Designing a nanobody against a bacterial S4 domain protein

The target is a bacterial RNA-binding S4 domain-containing protein, possibly one domain of a longer chain. The binder is a nanobody, numbered sequentially rather than by an antibody scheme.

Target sequence: MRLDVFLKASGVIKRRSLANELCDRGLVSVNGAKGKAGRVLKEGDIVDVKVGMYKYKLEVLSLPERKVNRLTEENFRILEKSVEKVDG

Starting nanobody: QVQLQESGGGLVQPGGSLRLSCAASGDIDSIDNVGWYRQSPGKQRELVATIRELAFNNHVYSVKGRFTISRENAKNAWYLQMNSLKPEDTGVYYCHAYTIFGESSWGQGTQVTVSS

The predicted pose of the binder on its target:
Amino acid sequence: MRLDVFLKASGVIKRRSLANELCDRGLVSVNGAKGKAGRVLKEGDIVDVKVGMYKYKLEVLSLPERKVNRLTEENFRILEKSVEKVDG
Amino acid sequence: QVQLQESGGGLVQPGGSLRLSCAASGDIDSIDNVGWYRQSPGKQRELVATIRELAFNNHVYSVKGRFTISRENAKNAWYLQMNSLKPEDTGVYYCHAYTIFGESSWGQGTQVTVSS
Repeated sequence: MRLDVFLKASGVIKRRSLANELCDRGLVSVNGAKGKAGRVLKEGDIVDVKVGMYKYKLEVLSLPERKVNRLTEENFRILEKSVEKVDG
Repeated sequence: QVQLQESGGGLVQPGGSLRLSCAASGDIDSIDNVGWYRQSPGKQRELVATIRELAFNNHVYSVKGRFTISRENAKNAWYLQMNSLKPEDTGVYYCHAYTIFGESSWGQGTQVTVSS
């Protein structure tokens, strides 16, 4: 499963085109390296993503062989979640 | 880049209602969070209501049950419905947008005055 597909199907971001843009801006990493949108993920990969004021660390578990609209807790796990405050 | 324009403020009697509008232009497809903030005389700007729609949770929150934030997708606009207004609600109301990229934008503000 491509990284951009995973970000959409996990629910981190609702649109695949926005997932691509997050990757292009360097806001996504896989195992500590910049995550390219086309990178194929595998079990045990650690995905770090900054989206808006939120930061997530995700562990890839099992991924379906066929395209799906929504992943579940069988497919990935949230290891960490943090929220940045609006400065103002 | 996102630009915001508030409207709908004005003078209203206690117990009255107002509907504030926030129109967005620019890179609106990247907007993740929209919030309404207010600044009362002599106080710091405070959150009133917020809505988040682009991440995996739809989160709608309002500090007061009398206030409701909503979105009109077709018009790229967000609303703050304010009911049962009180003099303490007087202040400048700001629209704020936070993009999925971490960029913050503020509107110019709209004055709300609740006076007997």

The site on the target includes a loop from Gly11 to Arg15, a helix carrying Leu18, Glu21, Leu22 and Arg25, and a strand and turn from Val51 to Leu58, with Phe76 and Ile78 nearby. The nanobody approaches it mainly through CDR2 and CDR3. All structures and outcomes here are computed from predicted interfaces, not measured. Each trial modifies the current lead, initially the starting nanobody, and is compared with it.

Trial 1 combines R52T and Y98L, and computed binding stays about level. The binder's Arg52 lies against target Tyr54 and hydrogen-bonds to target Tyr56. Threonine loses that bond, but binder Asn57 now makes one to the same tyrosine, perhaps compensating. In CDR3, Leu98 keeps the old tyrosine's contacts with target Gly52 and Met53 but lets go of Val86. Neither substitution is kept.

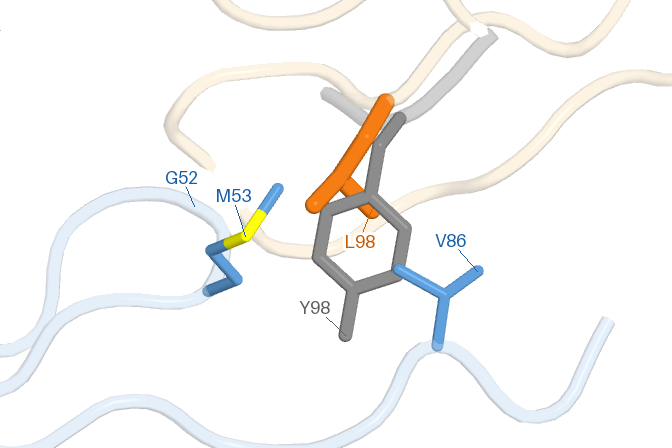
Y98L beside target Gly52, Met53 and Val86, with the old side chain gray, the new one orange and target residues blue. Dashes in these pictures mark polar contacts in a single prediction; some don't hold up in repeat predictions, and the text doesn't count them.

Trial 2, T99S, leaves the modelled interface essentially unchanged. Threonine and serine both only graze target Gly52, so the lost methyl group seems to contribute little. Thr99 stays.

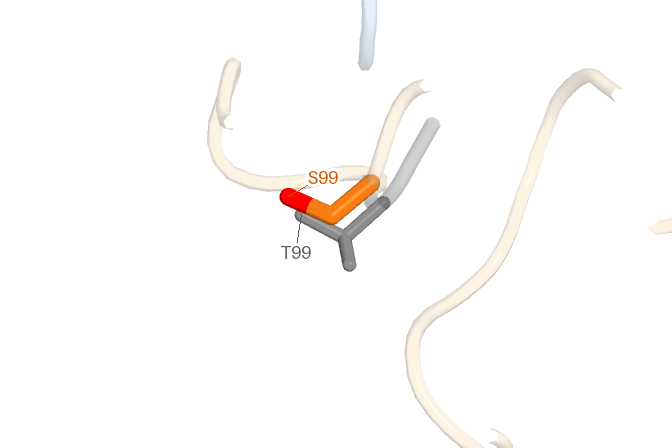
T99S, with no target residue close enough to be drawn.

Trial 3 makes Y98T, and the calculation shows no real preference. Threonine still meets target Gly52 and Met53 while losing Val86, which suggests that the aromatic ring is dispensable. The current lead stands.

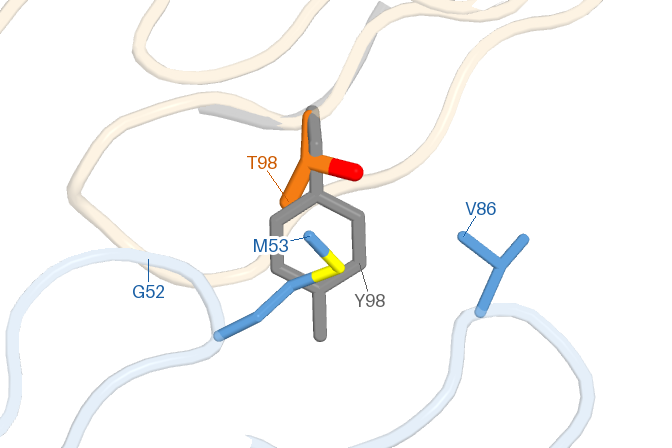
Y98T with target Gly52, Met53 and Val86.

Trial 4 pairs A55G with Y98L, and the modelled interface improves. Gly55, like the alanine, only brushes target Gly11 and Val12, and Leu98 retains the tyrosine's partners. Binder Phe56 gains target Leu58 and Phe76, although binder Leu54 loses its backbone hydrogen bond to target Lys14 and binder His96 leaves target Val86. Glycine may let CDR2 seat the phenylalanine more deeply, but neither substitution is tested alone. This becomes the current lead.

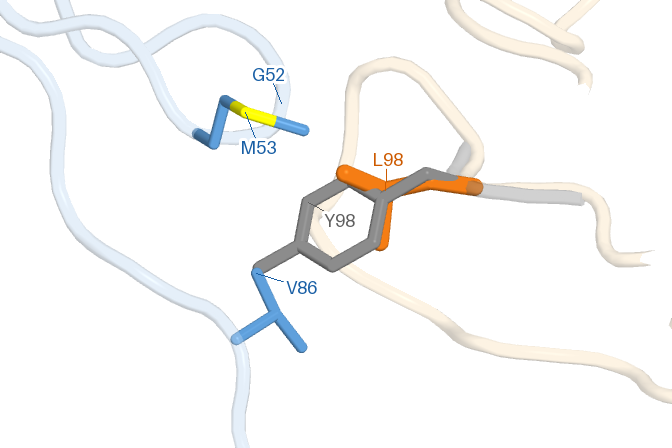
Y98L with target Gly52, Met53 and Val86.

Trial 5, N33T with I100N, sends computed binding sharply down. Binder Asn33 rests on target Met53, while Ile100 sits among target Ile13, Leu18, Leu22 and Val51, with a backbone hydrogen bond to Gly52. The variant cannot be placed reliably. A polar amide in that hydrophobic pocket is a plausible cause, though N33T may contribute. Both are dropped.

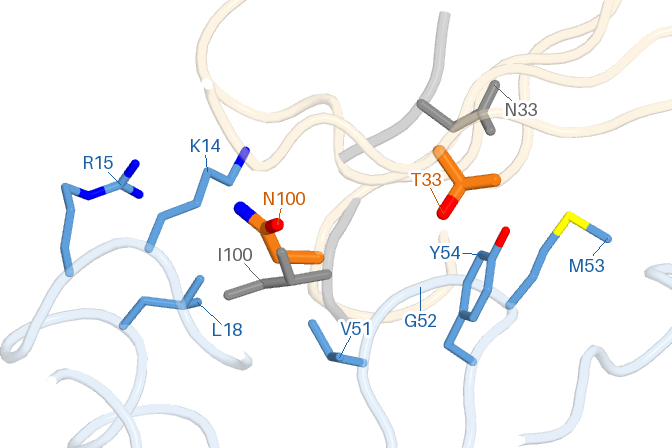
I100N and N33T with target Lys14, Arg15, Leu18 and Val51 to Tyr54.

Trial 6 introduces R52Y and I100L, a pair the calculation strongly disfavors. No dependable complex emerges, and the pair is discarded. Tyrosine replaces the flexible arginine that bonds to target Tyr56 with a rigid ring, while leucine keeps position 100 hydrophobic but moves its branch point. Either change of shape could be responsible.

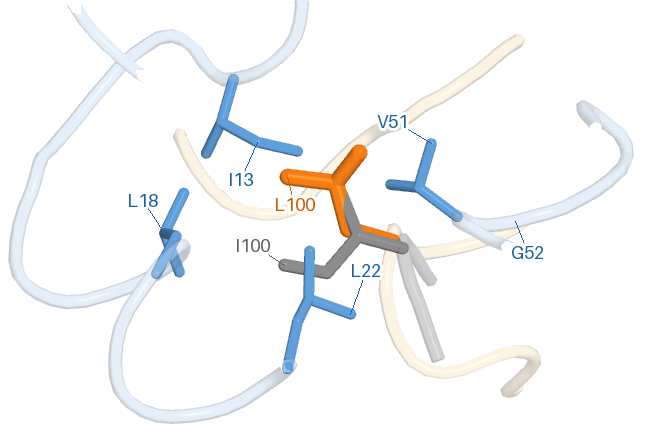
I100L with target Ile13, Leu18, Leu22, Val51 and Gly52.

With F56I and I100H in trial 7, the modelled interface deteriorates. Binder Phe56 contacts target Ser10, Gly11, Val12, Tyr56, Leu58, Phe76 and Ile78. Isoleucine keeps only Gly11, Val12 and Ile78, adding a backbone bond to Gly11. His100 holds the backbone bond to target Gly52 but loses Ile13 and Leu22. Poorer filling of both pockets probably outweighs small gains elsewhere, and neither substitution is retained.

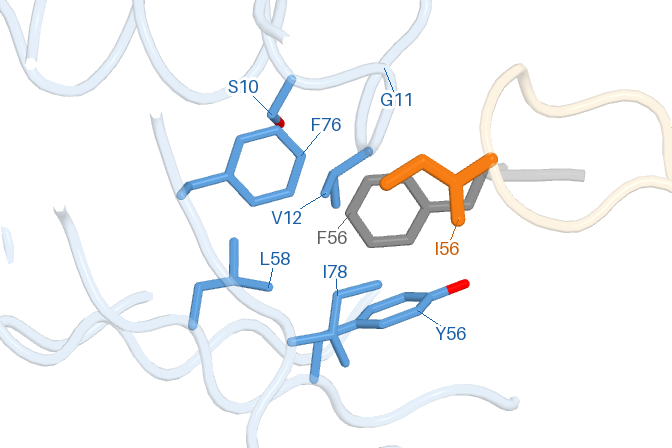
F56I with target Ser10 to Val12, Tyr56, Leu58, Phe76 and Ile78.

Trial 8 brings D32Q and R52V, and computed binding holds roughly steady. In CDR1, Asp32 hardly reaches the target, whereas the longer glutamine hydrogen-bonds to the backbone of target Val51 and Met53 and leans on Gly52 and Tyr54. Val52 still touches target Tyr54 but cannot bond to Tyr56. Gain and loss may cancel, and the current lead is unchanged.

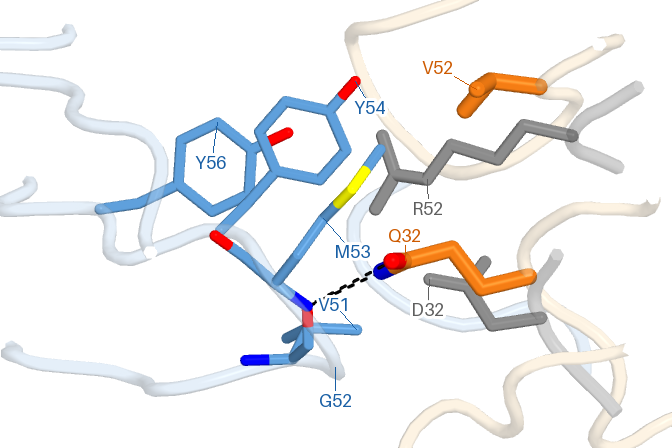
D32Q and R52V with target Val51 to Tyr54 and Tyr56.

Trial 9, D29L with R52T, is much less likely to bind, by the model. Binder Asp29 only skims target Leu18, while Arg52 engages target Tyr54 and Tyr56. With both charged residues replaced, the binder's position becomes uncertain, and this trial cannot apportion the loss. It is set aside.

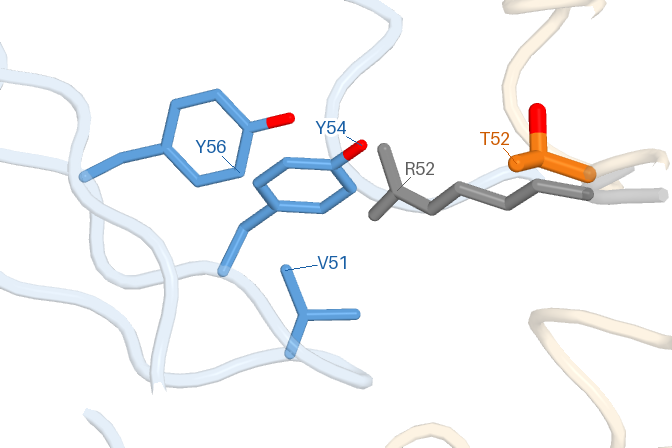
R52T with target Val51, Tyr54 and Tyr56.

Trial 10 makes R52T alone, which is expected to hurt badly. Again there is no trustworthy placement, so this substitution could account for trial 9. Yet position 52 gives up arginine without penalty in trials 1 and 8, where Asn57 or Gln32 supplies new hydrogen bonds. The arginine's contacts may therefore matter most when nothing replaces them. Arg52 stays.

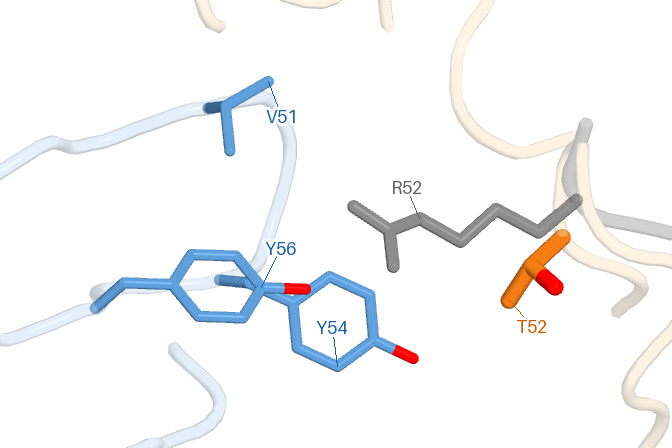
R52T with target Val51, Tyr54 and Tyr56.

In trial 11, F101Y, computed binding falls steeply. Binder Phe101 lies along the target helix against Glu21, Leu22 and Arg25, and the tyrosine variant has no well-defined binding mode. The added hydroxyl may be crowded, or buried without a partner. Phenylalanine remains.

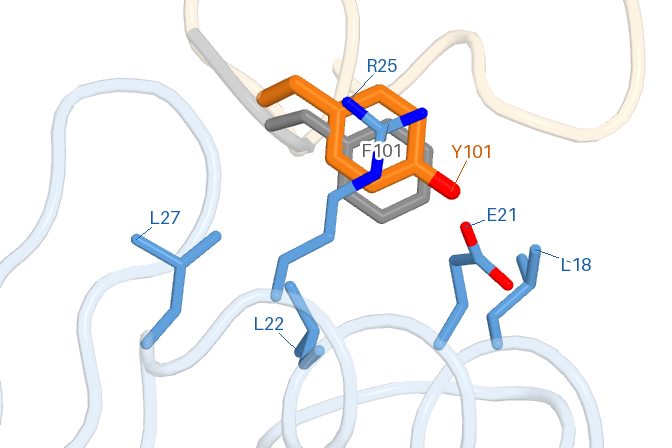
F101Y with target Leu18, Glu21, Leu22, Arg25 and Leu27.

Trial 12, E53Y, is heavily disfavored by the calculation. Binder Glu53 has no consistent target contact in the current lead, so contacts do not explain why the variant cannot be placed. Its charge may suit the nearby target Lys14, or it may help shape CDR2. Glutamate is kept.

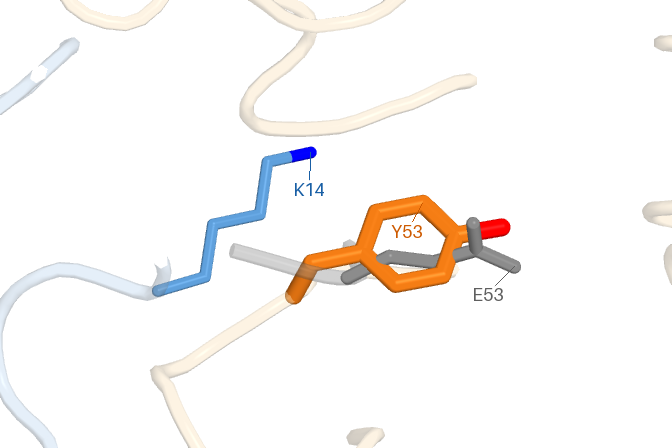
E53Y beside target Lys14.

Trial 13 makes I100V, and computed binding goes up. Valine keeps target Ile13, Val51 and the backbone bond to Gly52, while giving up Leu18 and Leu22. Lost contacts do not explain a gain, but a smaller residue that is still hydrophobic and beta-branched may fit with less strain. Val100 joins the current lead.

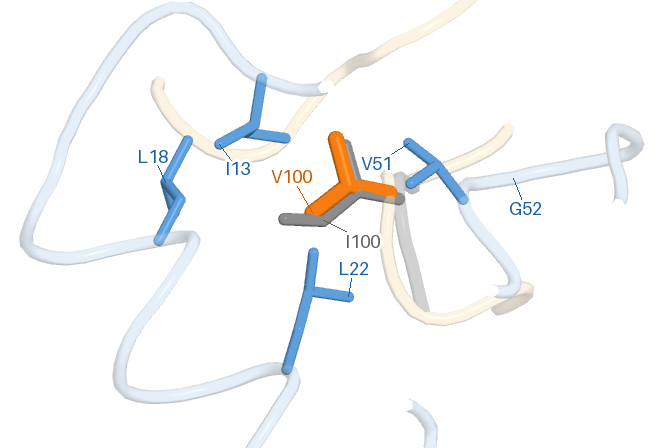
I100V with target Ile13, Leu18, Leu22, Val51 and Gly52.

Trial 14 combines D32V and N58W, and the modelled interface deteriorates severely. Binder Asp32 lightly touches target Val51 to Tyr54, and Asn58 has no stable contact. The variant yields no credible complex, which these sparse contacts do not explain. Both substitutions put hydrophobic bulk in place of polar groups and might disturb the loops. Neither is adopted.

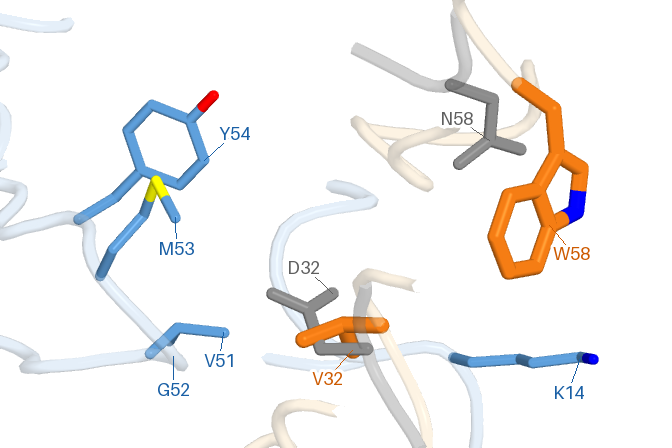
D32V and N58W with target Lys14 and Val51 to Tyr54.

Trial 15, L54Y with N57T, is far more likely to bind, by the model. Binder Leu54 contacts only target Lys14, whereas tyrosine spreads across Gly11, Ile13 and Lys14 and hydrogen-bonds to the Ile13 backbone. Binder Asn57 just grazes target Lys81, whereas threonine sits against target Tyr54 and bonds to target Tyr56. CDR2 thus appears anchored on both sides of its Phe56, though the two contributions cannot be separated. Both enter the current lead.

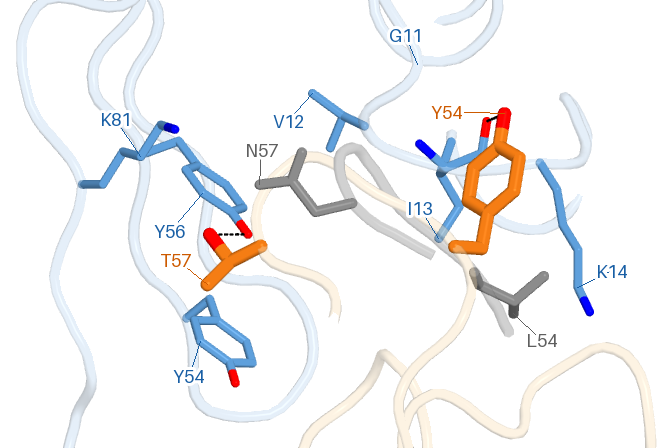
L54Y and N57T with target Gly11 to Lys14, Tyr54, Tyr56 and Lys81.

Trial 16 makes H59L, and computed binding drops markedly. Binder His59 hydrogen-bonds to target Tyr54, which leucine's side chain cannot do. The binder's Asp29, Asn33 and Tyr54 also lose contact with target Arg15, Met53 and Gly11, respectively, despite a new salt bridge from binder Glu53 to target Lys14. The histidine may help set the orientation of the whole binder, and it stays.

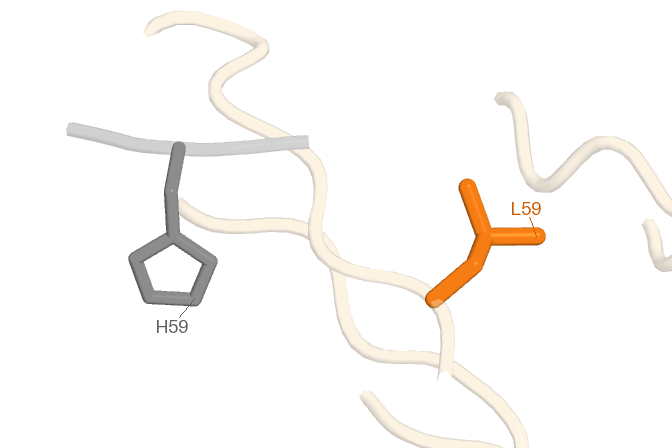
H59L, with the old binder laid onto the new pose and no target residue close enough to be drawn.

Trial 17, T99K, is expected to hurt greatly. Binder Thr99 has only a glancing contact with target Gly52, so lost contacts hardly explain the variant's uncertain placement. Since serine is tolerated, lysine's length or charge may upset CDR3. Threonine is retained.

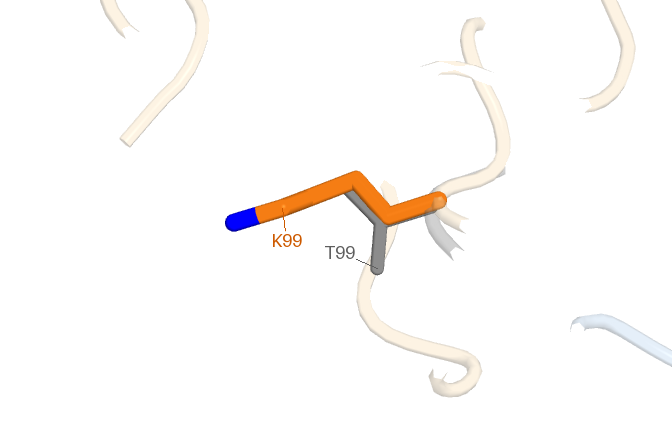
T99K, laid onto the earlier design's pose, with no target residue close enough to be drawn.

Trial 18 pairs I31N with G102N, and the calculation strongly disfavors the result. Binder Ile31 and Gly102 merely brush target Lys14 and Gly52, respectively, and the variant finds no reliable position. Contacts say little here, but removing a hydrophobic residue from CDR1 or a flexible glycine from CDR3 could alter loop shape. Both substitutions are dropped.

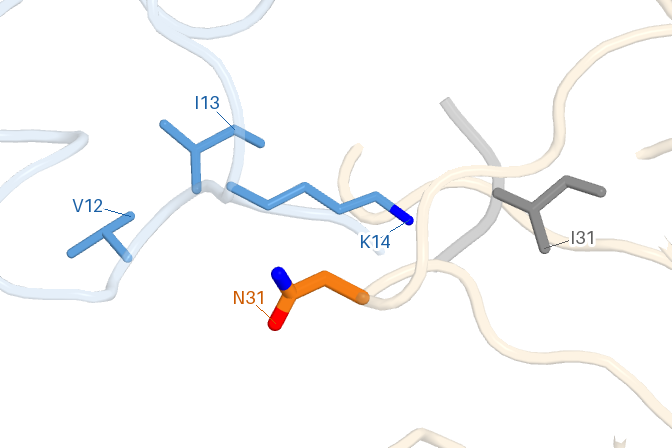
I31N, laid onto the earlier design's pose, with target Val12, Ile13 and Lys14.

Under D29Q and V100T in trial 19, the modelled interface deteriorates sharply. Binder Asp29 forms a salt bridge with target Arg15, which neutral glutamine trades for a backbone hydrogen bond to Lys14. Thr100 keeps the bond to target Gly52 but shifts from Ile13 and Val51 to Leu22. Binder Tyr54 also loses its bond to target Ile13. Both the lost charge and a hydroxyl in a hydrophobic pocket are plausible costs, and neither substitution is kept.

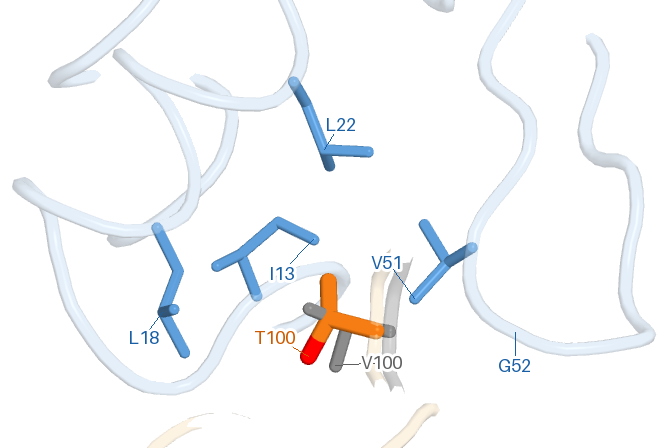
V100T with target Ile13, Leu18, Leu22, Val51 and Gly52.

The best design is the one from trial 15, carrying L54Y, A55G, N57T, Y98L and I100V. Its interface is confidently modelled, and its predicted binding is far better than at the start.

Final nanobody: QVQLQESGGGLVQPGGSLRLSCAASGDIDSIDNVGWYRQSPGKQRELVATIREYGFTNHVYSVKGRFTISRENAKNAWYLQMNSLKPEDTGVYYCHALTVFGESSWGQGTQVTVSS

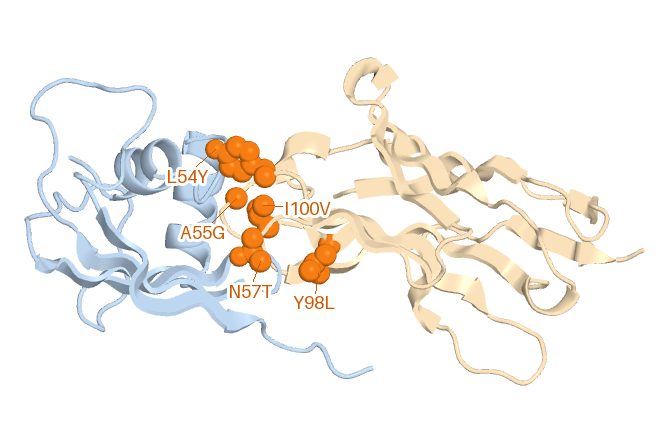
The final complex, with the target pale blue, the binder pale orange and side chains that differ from the start as orange spheres.

For this target, the predictions favor a binder that fills two hydrophobic pockets. Phenylalanine at binder position 56 suits the one lined by target Val12, Leu58, Phe76 and Ile78. Valine at 100 suits the one at target Ile13 and Val51, with its backbone bonded to Gly52. Next to it, binder Phe101 covers the target helix.

Around these, the predictions favor polar anchors. The binder's Arg52 and Thr57 bond to target Tyr56, its His59 to target Tyr54, and its Tyr54 to the target Ile13 backbone. Binder Asp29 and Glu103 pair with target Arg15 and Arg25. Position 98 accepts tyrosine, leucine or threonine, and glycine at 55 accompanies a better-seated Phe56.

The calculations argue against tyrosine at binder positions 53 or 101, leucine at 59, lysine at 99, and removing Arg52 without compensation. Polar residues at 100 also fare poorly, though they appear only alongside other substitutions. Even positions with little target contact call for caution, since they may hold the loops in shape.